# An antibody Fv against a GIY-YIG domain-containing protein

The target, a GIY-YIG domain-containing protein from Atribacterota: MSTYLLFLKLPKITNIPVGKLGQFSFPAGQYIYVGRAKKNLETRLERHQRKNKTLHWHIDYLLHYAKLEKIITYDGNDECGLAKHLAFQPGITAPVSKFGSSDCSCGSHLFHLNGSHSSLGLPPGYTIFFNS

The starting antibody, heavy and light variable domains: VH: DVQLQESGPSLVKPSQTLSLTCSVTGDSISSGYWSWIRKFPGNRLEYMGYVSSSGSTFYNPSLKSRISITRDTSKNQYYLDLNSVTTEDTATYYCANEYGLYWGQGTLVTVSA VL: DIVLTQSPATLSVTPGNSVSLSCRASQSIETNLHWYQQKSHESPRLLIKYASTSVSGIPSRFRGRGRGTRFRLSINSVETEDFGMYFCQQASGSTVTFGGGTKLEIK

The site centres on a target helix carrying Gly81, Lys84, His85 and Phe88. Before it lies a short loop containing Asp78, and after it come Gln89 and Pro90. A longer loop, His117 to Tyr126, completes the surface. At the start, serines of heavy CDR-H2 hydrogen-bond to Asp78, heavy Tyr33, Tyr50 and Phe58 gather around Pro123 and Pro124, and light CDR-L1 meets Ser119 to Gly121.

All structures and binding effects described here are computed predictions, not measurements. Numbering runs sequentially along each chain. Antibody residues are labelled heavy or light, and unlabelled residues belong to the target. Each trial modifies the current lead, initially the starting antibody, and is compared with it.

## The heavy chain around Asp78 and the helix

Trial 1 changes heavy tyrosine 33 to phenylalanine and heavy serine 54 to aspartate. Predicted affinity falls sharply, and no reliable binding mode emerges. Heavy Tyr33 had rested on Gly81 and Pro123, while heavy Ser54 hydrogen-bonded to Asp78 and the Asn77 backbone. Replacing that hydroxyl donor with a carboxylate beside Asp78 is a plausible cause, though neither replacement is tested alone.

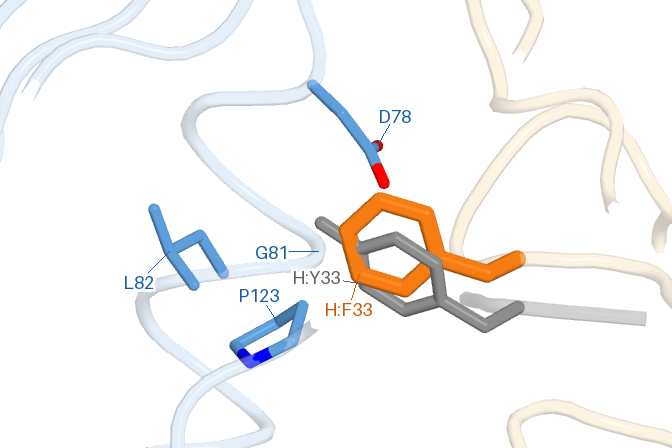
Heavy tyrosine 33 to phenylalanine near Gly81 and Pro123, with the old side chain gray, the new one orange and target residues blue. Here and below, any dashes link polar atoms that lie close in one sampled model; the discussion ignores those that don't recur across predictions.

Trial 2 changes heavy serine 53 to tyrosine, heavy serine 54 to threonine and light tyrosine 50 to serine. The variant ranks far lower and cannot be placed confidently on the target. Two serines that bonded to Asp78 become bulkier, and the light-chain ring covering Gln89 and Pro90 disappears. Either crowding or lost packing could be responsible.

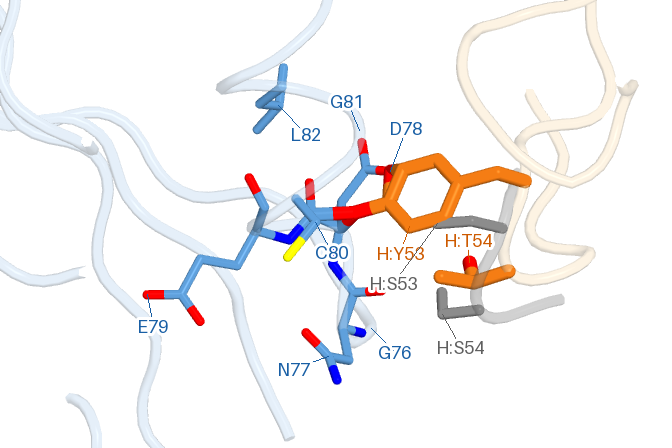
Heavy serine 53 to tyrosine and serine 54 to threonine, beside Gly76 through Leu82.

Trial 3 changes heavy tyrosine 33 to serine, heavy serine 52 to glutamate and heavy tyrosine 99 to phenylalanine. It is far inferior by the score, with an uncertain binding mode. Heavy position 99 keeps the ring that lay against His85, but position 33 loses its own, and another Asp78 partner turns acidic. These last two changes seem the more disruptive.

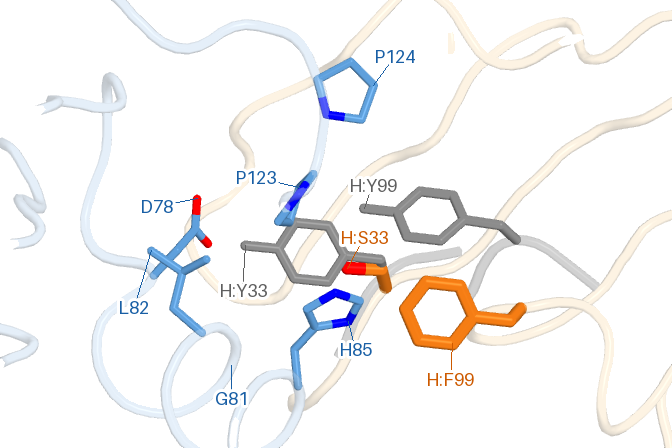
Heavy tyrosine 99 to phenylalanine and tyrosine 33 to serine, overlaid on the earlier pose near Gly81, His85 and Pro123.

Trial 4 changes heavy serine 52 to threonine and heavy glutamate 98 to tyrosine. Predicted affinity rises, and this variant becomes the current lead. Heavy Thr52 keeps the hydrogen bond to Asp78 and adds packing against it. Heavy Glu98, in CDR-H3, only grazed His85, whereas the tyrosine contacts His85, Pro123 and Pro124. Histidine and proline rings make good partners for an aromatic face, although the credit cannot be divided between the replacements. Elsewhere, light Lys49 gains a hydrogen bond to the Phe88 backbone, and heavy Ser53 loses its bond to Asp78.

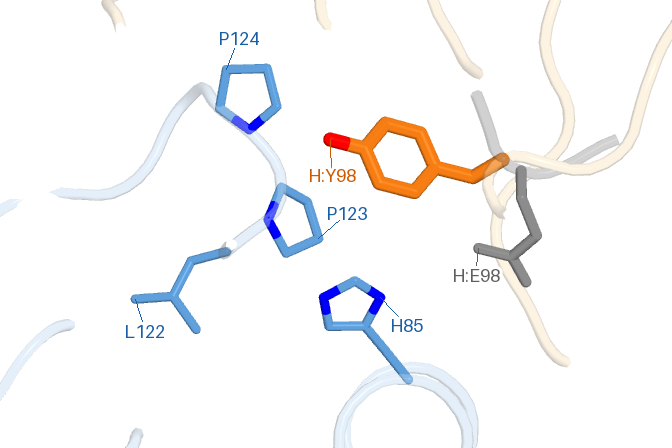
Heavy glutamate 98 to tyrosine among His85, Leu122, Pro123 and Pro124.

## The helix flanks and the prolines

Trial 5 changes heavy serine 31 to tyrosine, light threonine 31 to asparagine and light tyrosine 50 to leucine. The design ranks lower. Heavy position 31 trades a hydrogen bond to Lys84 for packing on Cys80, and light position 31 loses its bond to the Ser119 backbone. Light Leu50 merely brushes Gln89 and Pro90, where the tyrosine covered both and Phe88. Heavy Ser54 also lets go of Asp78, so the cost is probably spread across the interface.

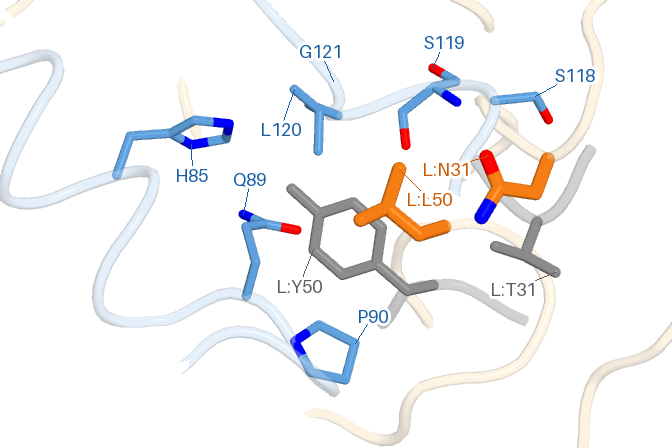
Light tyrosine 50 to leucine and threonine 31 to asparagine, near Gln89, Pro90 and Ser119.

Trial 6 changes heavy serine 53 to glycine and heavy tyrosine 98 to tryptophan. The ranking is essentially unchanged, and neither replacement is kept. Heavy position 53 has little contact with Asp78 either way. The tryptophan preserves the packing on His85 and both prolines and adds a hydrogen bond to His85, without an evident net benefit.

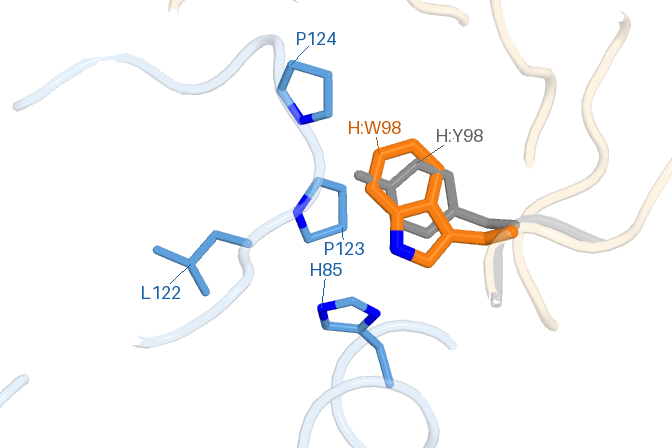
Heavy tyrosine 98 to tryptophan beside His85, Pro123 and Pro124.

Trial 7 changes heavy tyrosine 33 to serine and light tyrosine 50 to histidine. Predicted affinity drops steeply, and the model finds no dependable complex. Serine cannot span Gly81 and Pro123 as a ring does, and histidine offers Phe88 and Pro90 a smaller, more polar face. Packing probably suffers on both sides of the helix.

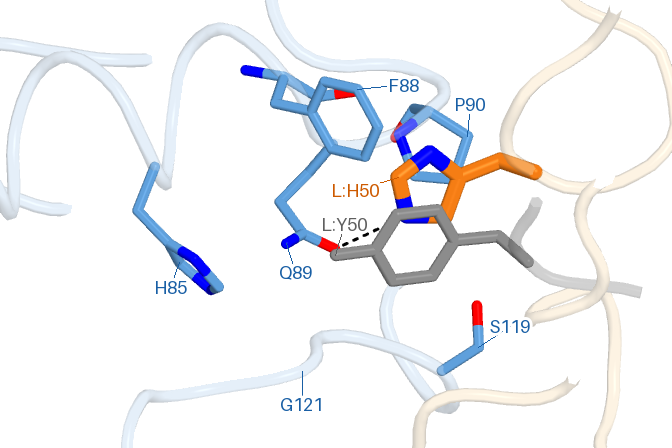
Light tyrosine 50 to histidine near Phe88, Gln89 and Pro90.

Trial 8 changes heavy tyrosine 50 to leucine and light tyrosine 50 to glutamate. This pair is far inferior by the score, again without a settled pose. Heavy Tyr50 lay against Pro123 and Pro124 and hydrogen-bonded to the Pro124 backbone, which a leucine side chain cannot do. Glutamate, meanwhile, seems poorly suited to the largely nonpolar Phe88 and Pro90 patch.

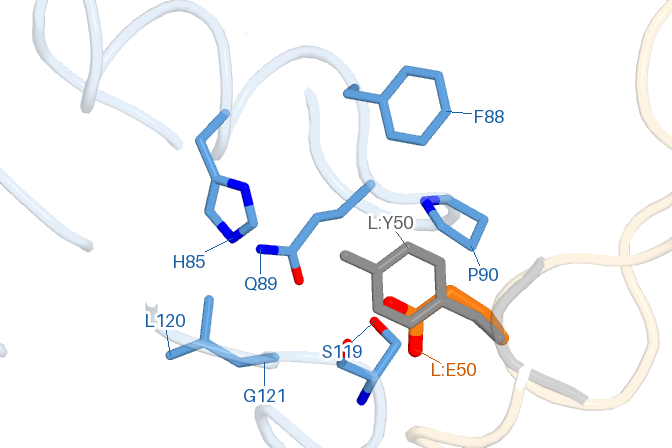
Light tyrosine 50 to glutamate, overlaid on the earlier pose near Phe88, Gln89 and Pro90.

Trial 9 changes heavy glycine 32 to leucine, heavy phenylalanine 58 to tryptophan and heavy leucine 101 to proline. Predicted affinity falls. Heavy Trp58 meets Pro124 just as the phenylalanine did, but heavy Leu32 finds no stable partner and heavy Pro101 gives up contact with Phe88. Neighbours suffer too: heavy Ser31 loses Lys84, heavy Tyr98 loses Pro124, and heavy Tyr99 loses its bond to the His85 backbone. This pattern suggests altered loop shapes.

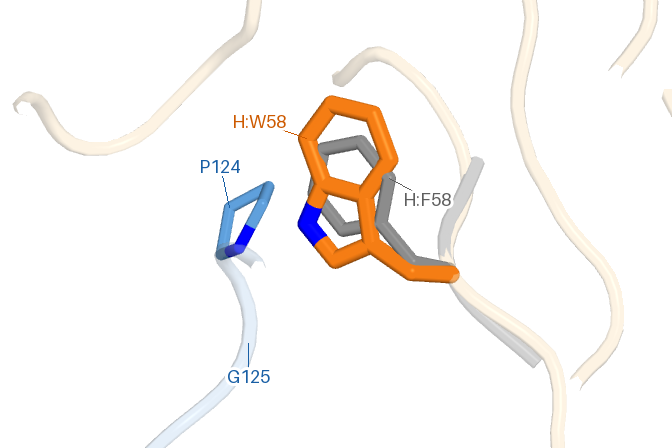
Heavy phenylalanine 58 to tryptophan beside Pro124 and Gly125.

## Around Gly81 and His85

Trial 10 changes heavy serine 31 to arginine, heavy tyrosine 33 to phenylalanine and heavy serine 53 to glutamate. The variant ranks about level and is set aside. Heavy Arg31 loses the bond to Lys84 and sits near its like charge, but hydrogen-bonds to Ser105. Heavy Glu53 likewise approaches acidic Asp78 while bonding to the Gly81 backbone, so gains may offset repulsion. Heavy Phe33 retains Gly81 and Pro123 and adds Leu82. Its hydroxyl thus appears dispensable, which points toward heavy Asp54 as the difficulty in trial 1.

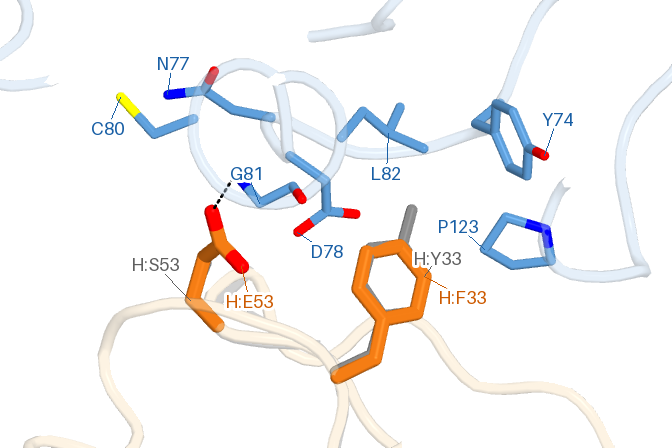
Heavy tyrosine 33 to phenylalanine and serine 53 to glutamate, near Asp78, Gly81, Leu82 and Pro123.

Trial 11 changes heavy tyrosine 98 to phenylalanine. Predicted affinity holds steady, and the tyrosine stays. Contacts with His85, Pro123 and Pro124 all persist. Since three aromatic residues behave similarly here, the ring probably matters more than its hydrogen-bonding group.

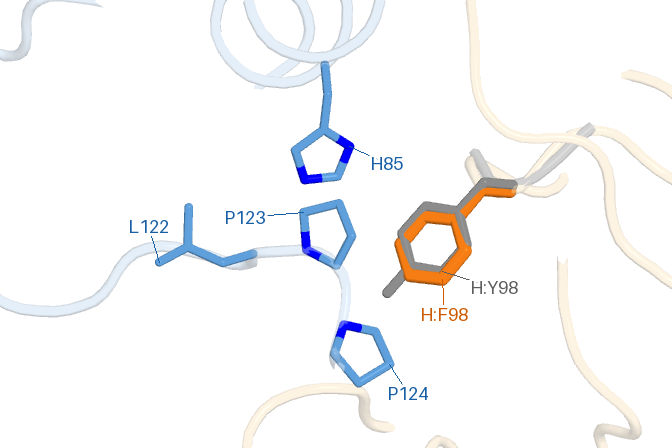
Heavy tyrosine 98 to phenylalanine beside His85, Pro123 and Pro124.

Trial 12 changes heavy glycine 32 to serine. It is comparable by the score and is not adopted. The glycine scarcely reached Gly81, and the serine makes no lasting target contact. Heavy Ser53 and Ser54 gain hydrogen bonds to the Asp78 loop, but these bring no clear advantage.

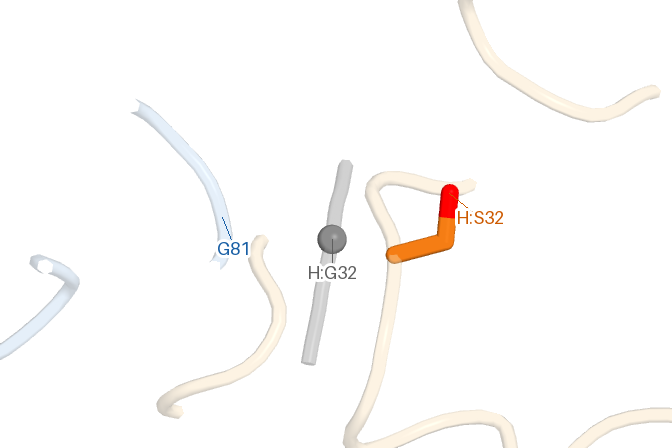
Heavy glycine 32 to serine near Gly81.

## The long loop and the light chain

Trial 13 changes light alanine 91 to glycine. The ranking barely moves, so the alanine remains. Both residues only skim Leu122, suggesting that the methyl group contributes little. Heavy Tyr99 also loses its contacts with His85, at no apparent cost.

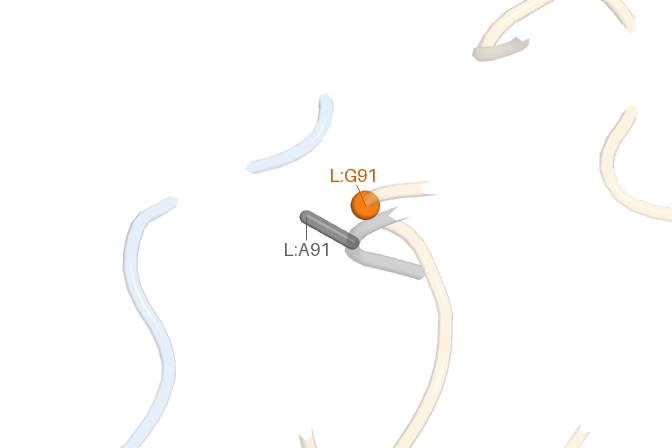
Light alanine 91 to glycine, with no target residue close enough to be drawn.

Trial 14 changes heavy serine 53 to glycine, light asparagine 32 to phenylalanine and light glycine 93 to glutamate. Predicted affinity rises greatly, and all three pass into the current lead. Light Asn32 had hydrogen-bonded to the backbone of Leu120 and Gly121, whereas the phenylalanine lies against Ser119 through Gly121. Light Gly93, in CDR-L3, had no consistent contact. The glutamate now bonds to the backbone of Leu120, Gly121 and Leu122 and to Tyr126, while packing along the loop.

A carboxylate is well suited to accepting hydrogen bonds from a run of backbone NH groups. Because heavy Gly53 remains marginal to the interface, the light-chain pair probably explains the gain, though neither member is isolated.

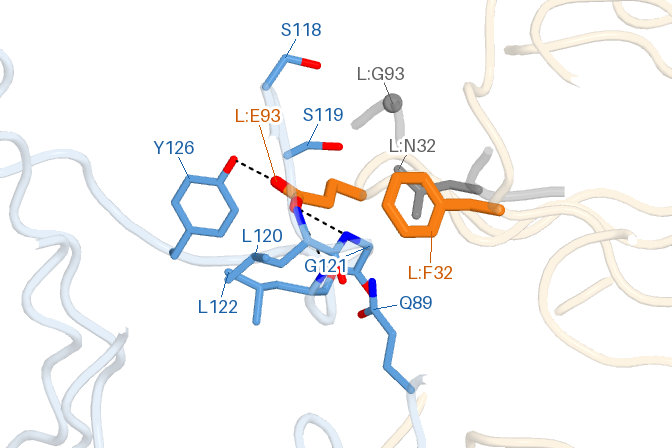
Light asparagine 32 to phenylalanine and glycine 93 to glutamate, against Ser118 through Leu122 and Tyr126.

Trial 15 changes heavy serine 31 to isoleucine, heavy serine 54 to threonine and light tyrosine 50 to isoleucine. The result ranks much lower. Both heavy positions disengage, abandoning hydrogen bonds to Lys84 and Asp78, and light Ile50 retains only Pro90. Heavy Tyr33 and light Glu93 lose contacts as well. Threonine still has a hydroxyl, so its branched shape may fit poorly at heavy position 54.

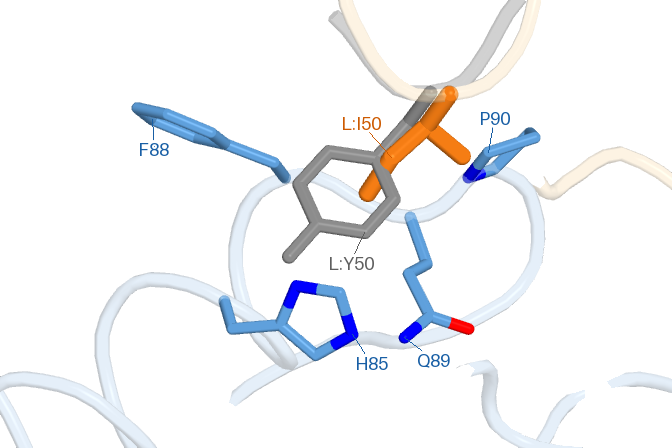
Light tyrosine 50 to isoleucine near Phe88, Gln89 and Pro90, with the old binder overlaid on the new pose.

## Around Phe88

Trial 16 changes heavy tyrosine 99 to serine. This variant is superior by the score and becomes the current lead. The tyrosine touched Lys84, His85 and Phe88, while the serine touches only Phe88. Framework residue light Leu46 now packs against Phe88 too. The lost contacts do not explain the gain, but removing the ring may let the helix settle more closely.

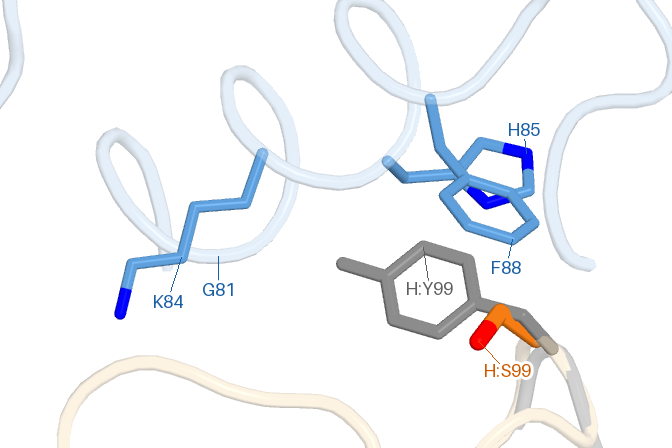
Heavy tyrosine 99 to serine beside Lys84, His85 and Phe88.

Trial 17 changes light tyrosine 50 to tryptophan and light alanine 91 to proline. Predicted affinity declines, and both are discarded. Light Trp50 still covers Phe88, Gln89 and Pro90, and light Pro91 remains at the edge of the long loop. The contacts offer no clear explanation.

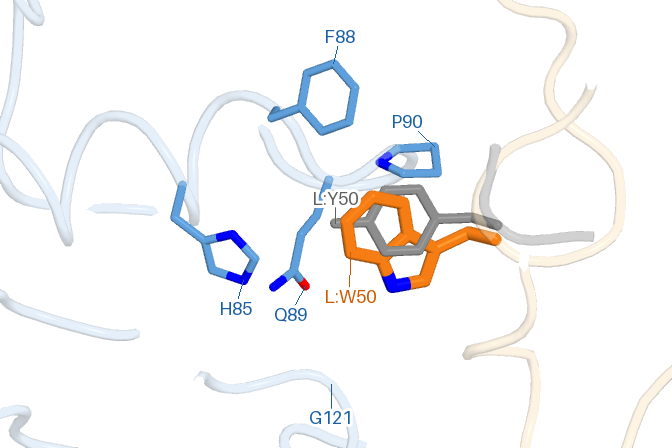
Light tyrosine 50 to tryptophan against Phe88, Gln89 and Pro90.

## What the target asks of a binder

The best design overall comes from trial 16: VH: DVQLQESGPSLVKPSQTLSLTCSVTGDSISSGYWSWIRKFPGNRLEYMGYVTGSGSTFYNPSLKSRISITRDTSKNQYYLDLNSVTTEDTATYYCANYSGLYWGQGTLVTVSA VL: DIVLTQSPATLSVTPGNSVSLSCRASQSIETFLHWYQQKSHESPRLLIKYASTSVSGIPSRFRGRGRGTRFRLSINSVETEDFGMYFCQQASESTVTFGGGTKLEIK

It carries heavy Thr52, Gly53, Tyr98 and Ser99 with light Phe32 and Glu93. It ranks far above the starting antibody, and its interface is predicted with confidence.

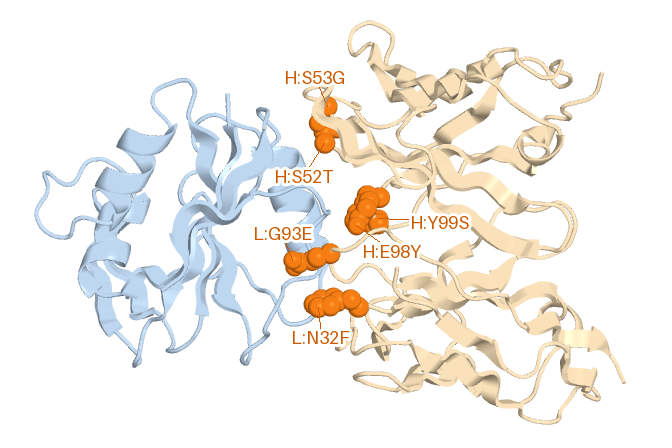
The final complex, with the target pale blue, the binder pale orange and side chains that differ from the start as orange spheres.

The predictions favor small hydroxyl residues facing the target's charges: threonine at heavy 52 and serine at heavy 54 for Asp78, and serine at heavy 31 for Lys84. They favor aromatic rings at heavy 33, 50 and 98 around Pro123, with tyrosine, phenylalanine and tryptophan all tolerated at 98. The long loop is best served by light Phe32 together with the carboxylate of light Glu93. Beside Phe88, a small residue at heavy 99 is preferred, along with tyrosine at light 50.

The predictions disfavor acidic residues at heavy 52 or 54, branching at heavy 54, loss of the ring at heavy 33 or 50, and prolines at heavy 101 or light 91. Every variant that replaces light Tyr50 also ranks lower. These cautions all come from combined replacements, so each is less certain than the preference for serine over tyrosine at heavy 99, which is tested alone.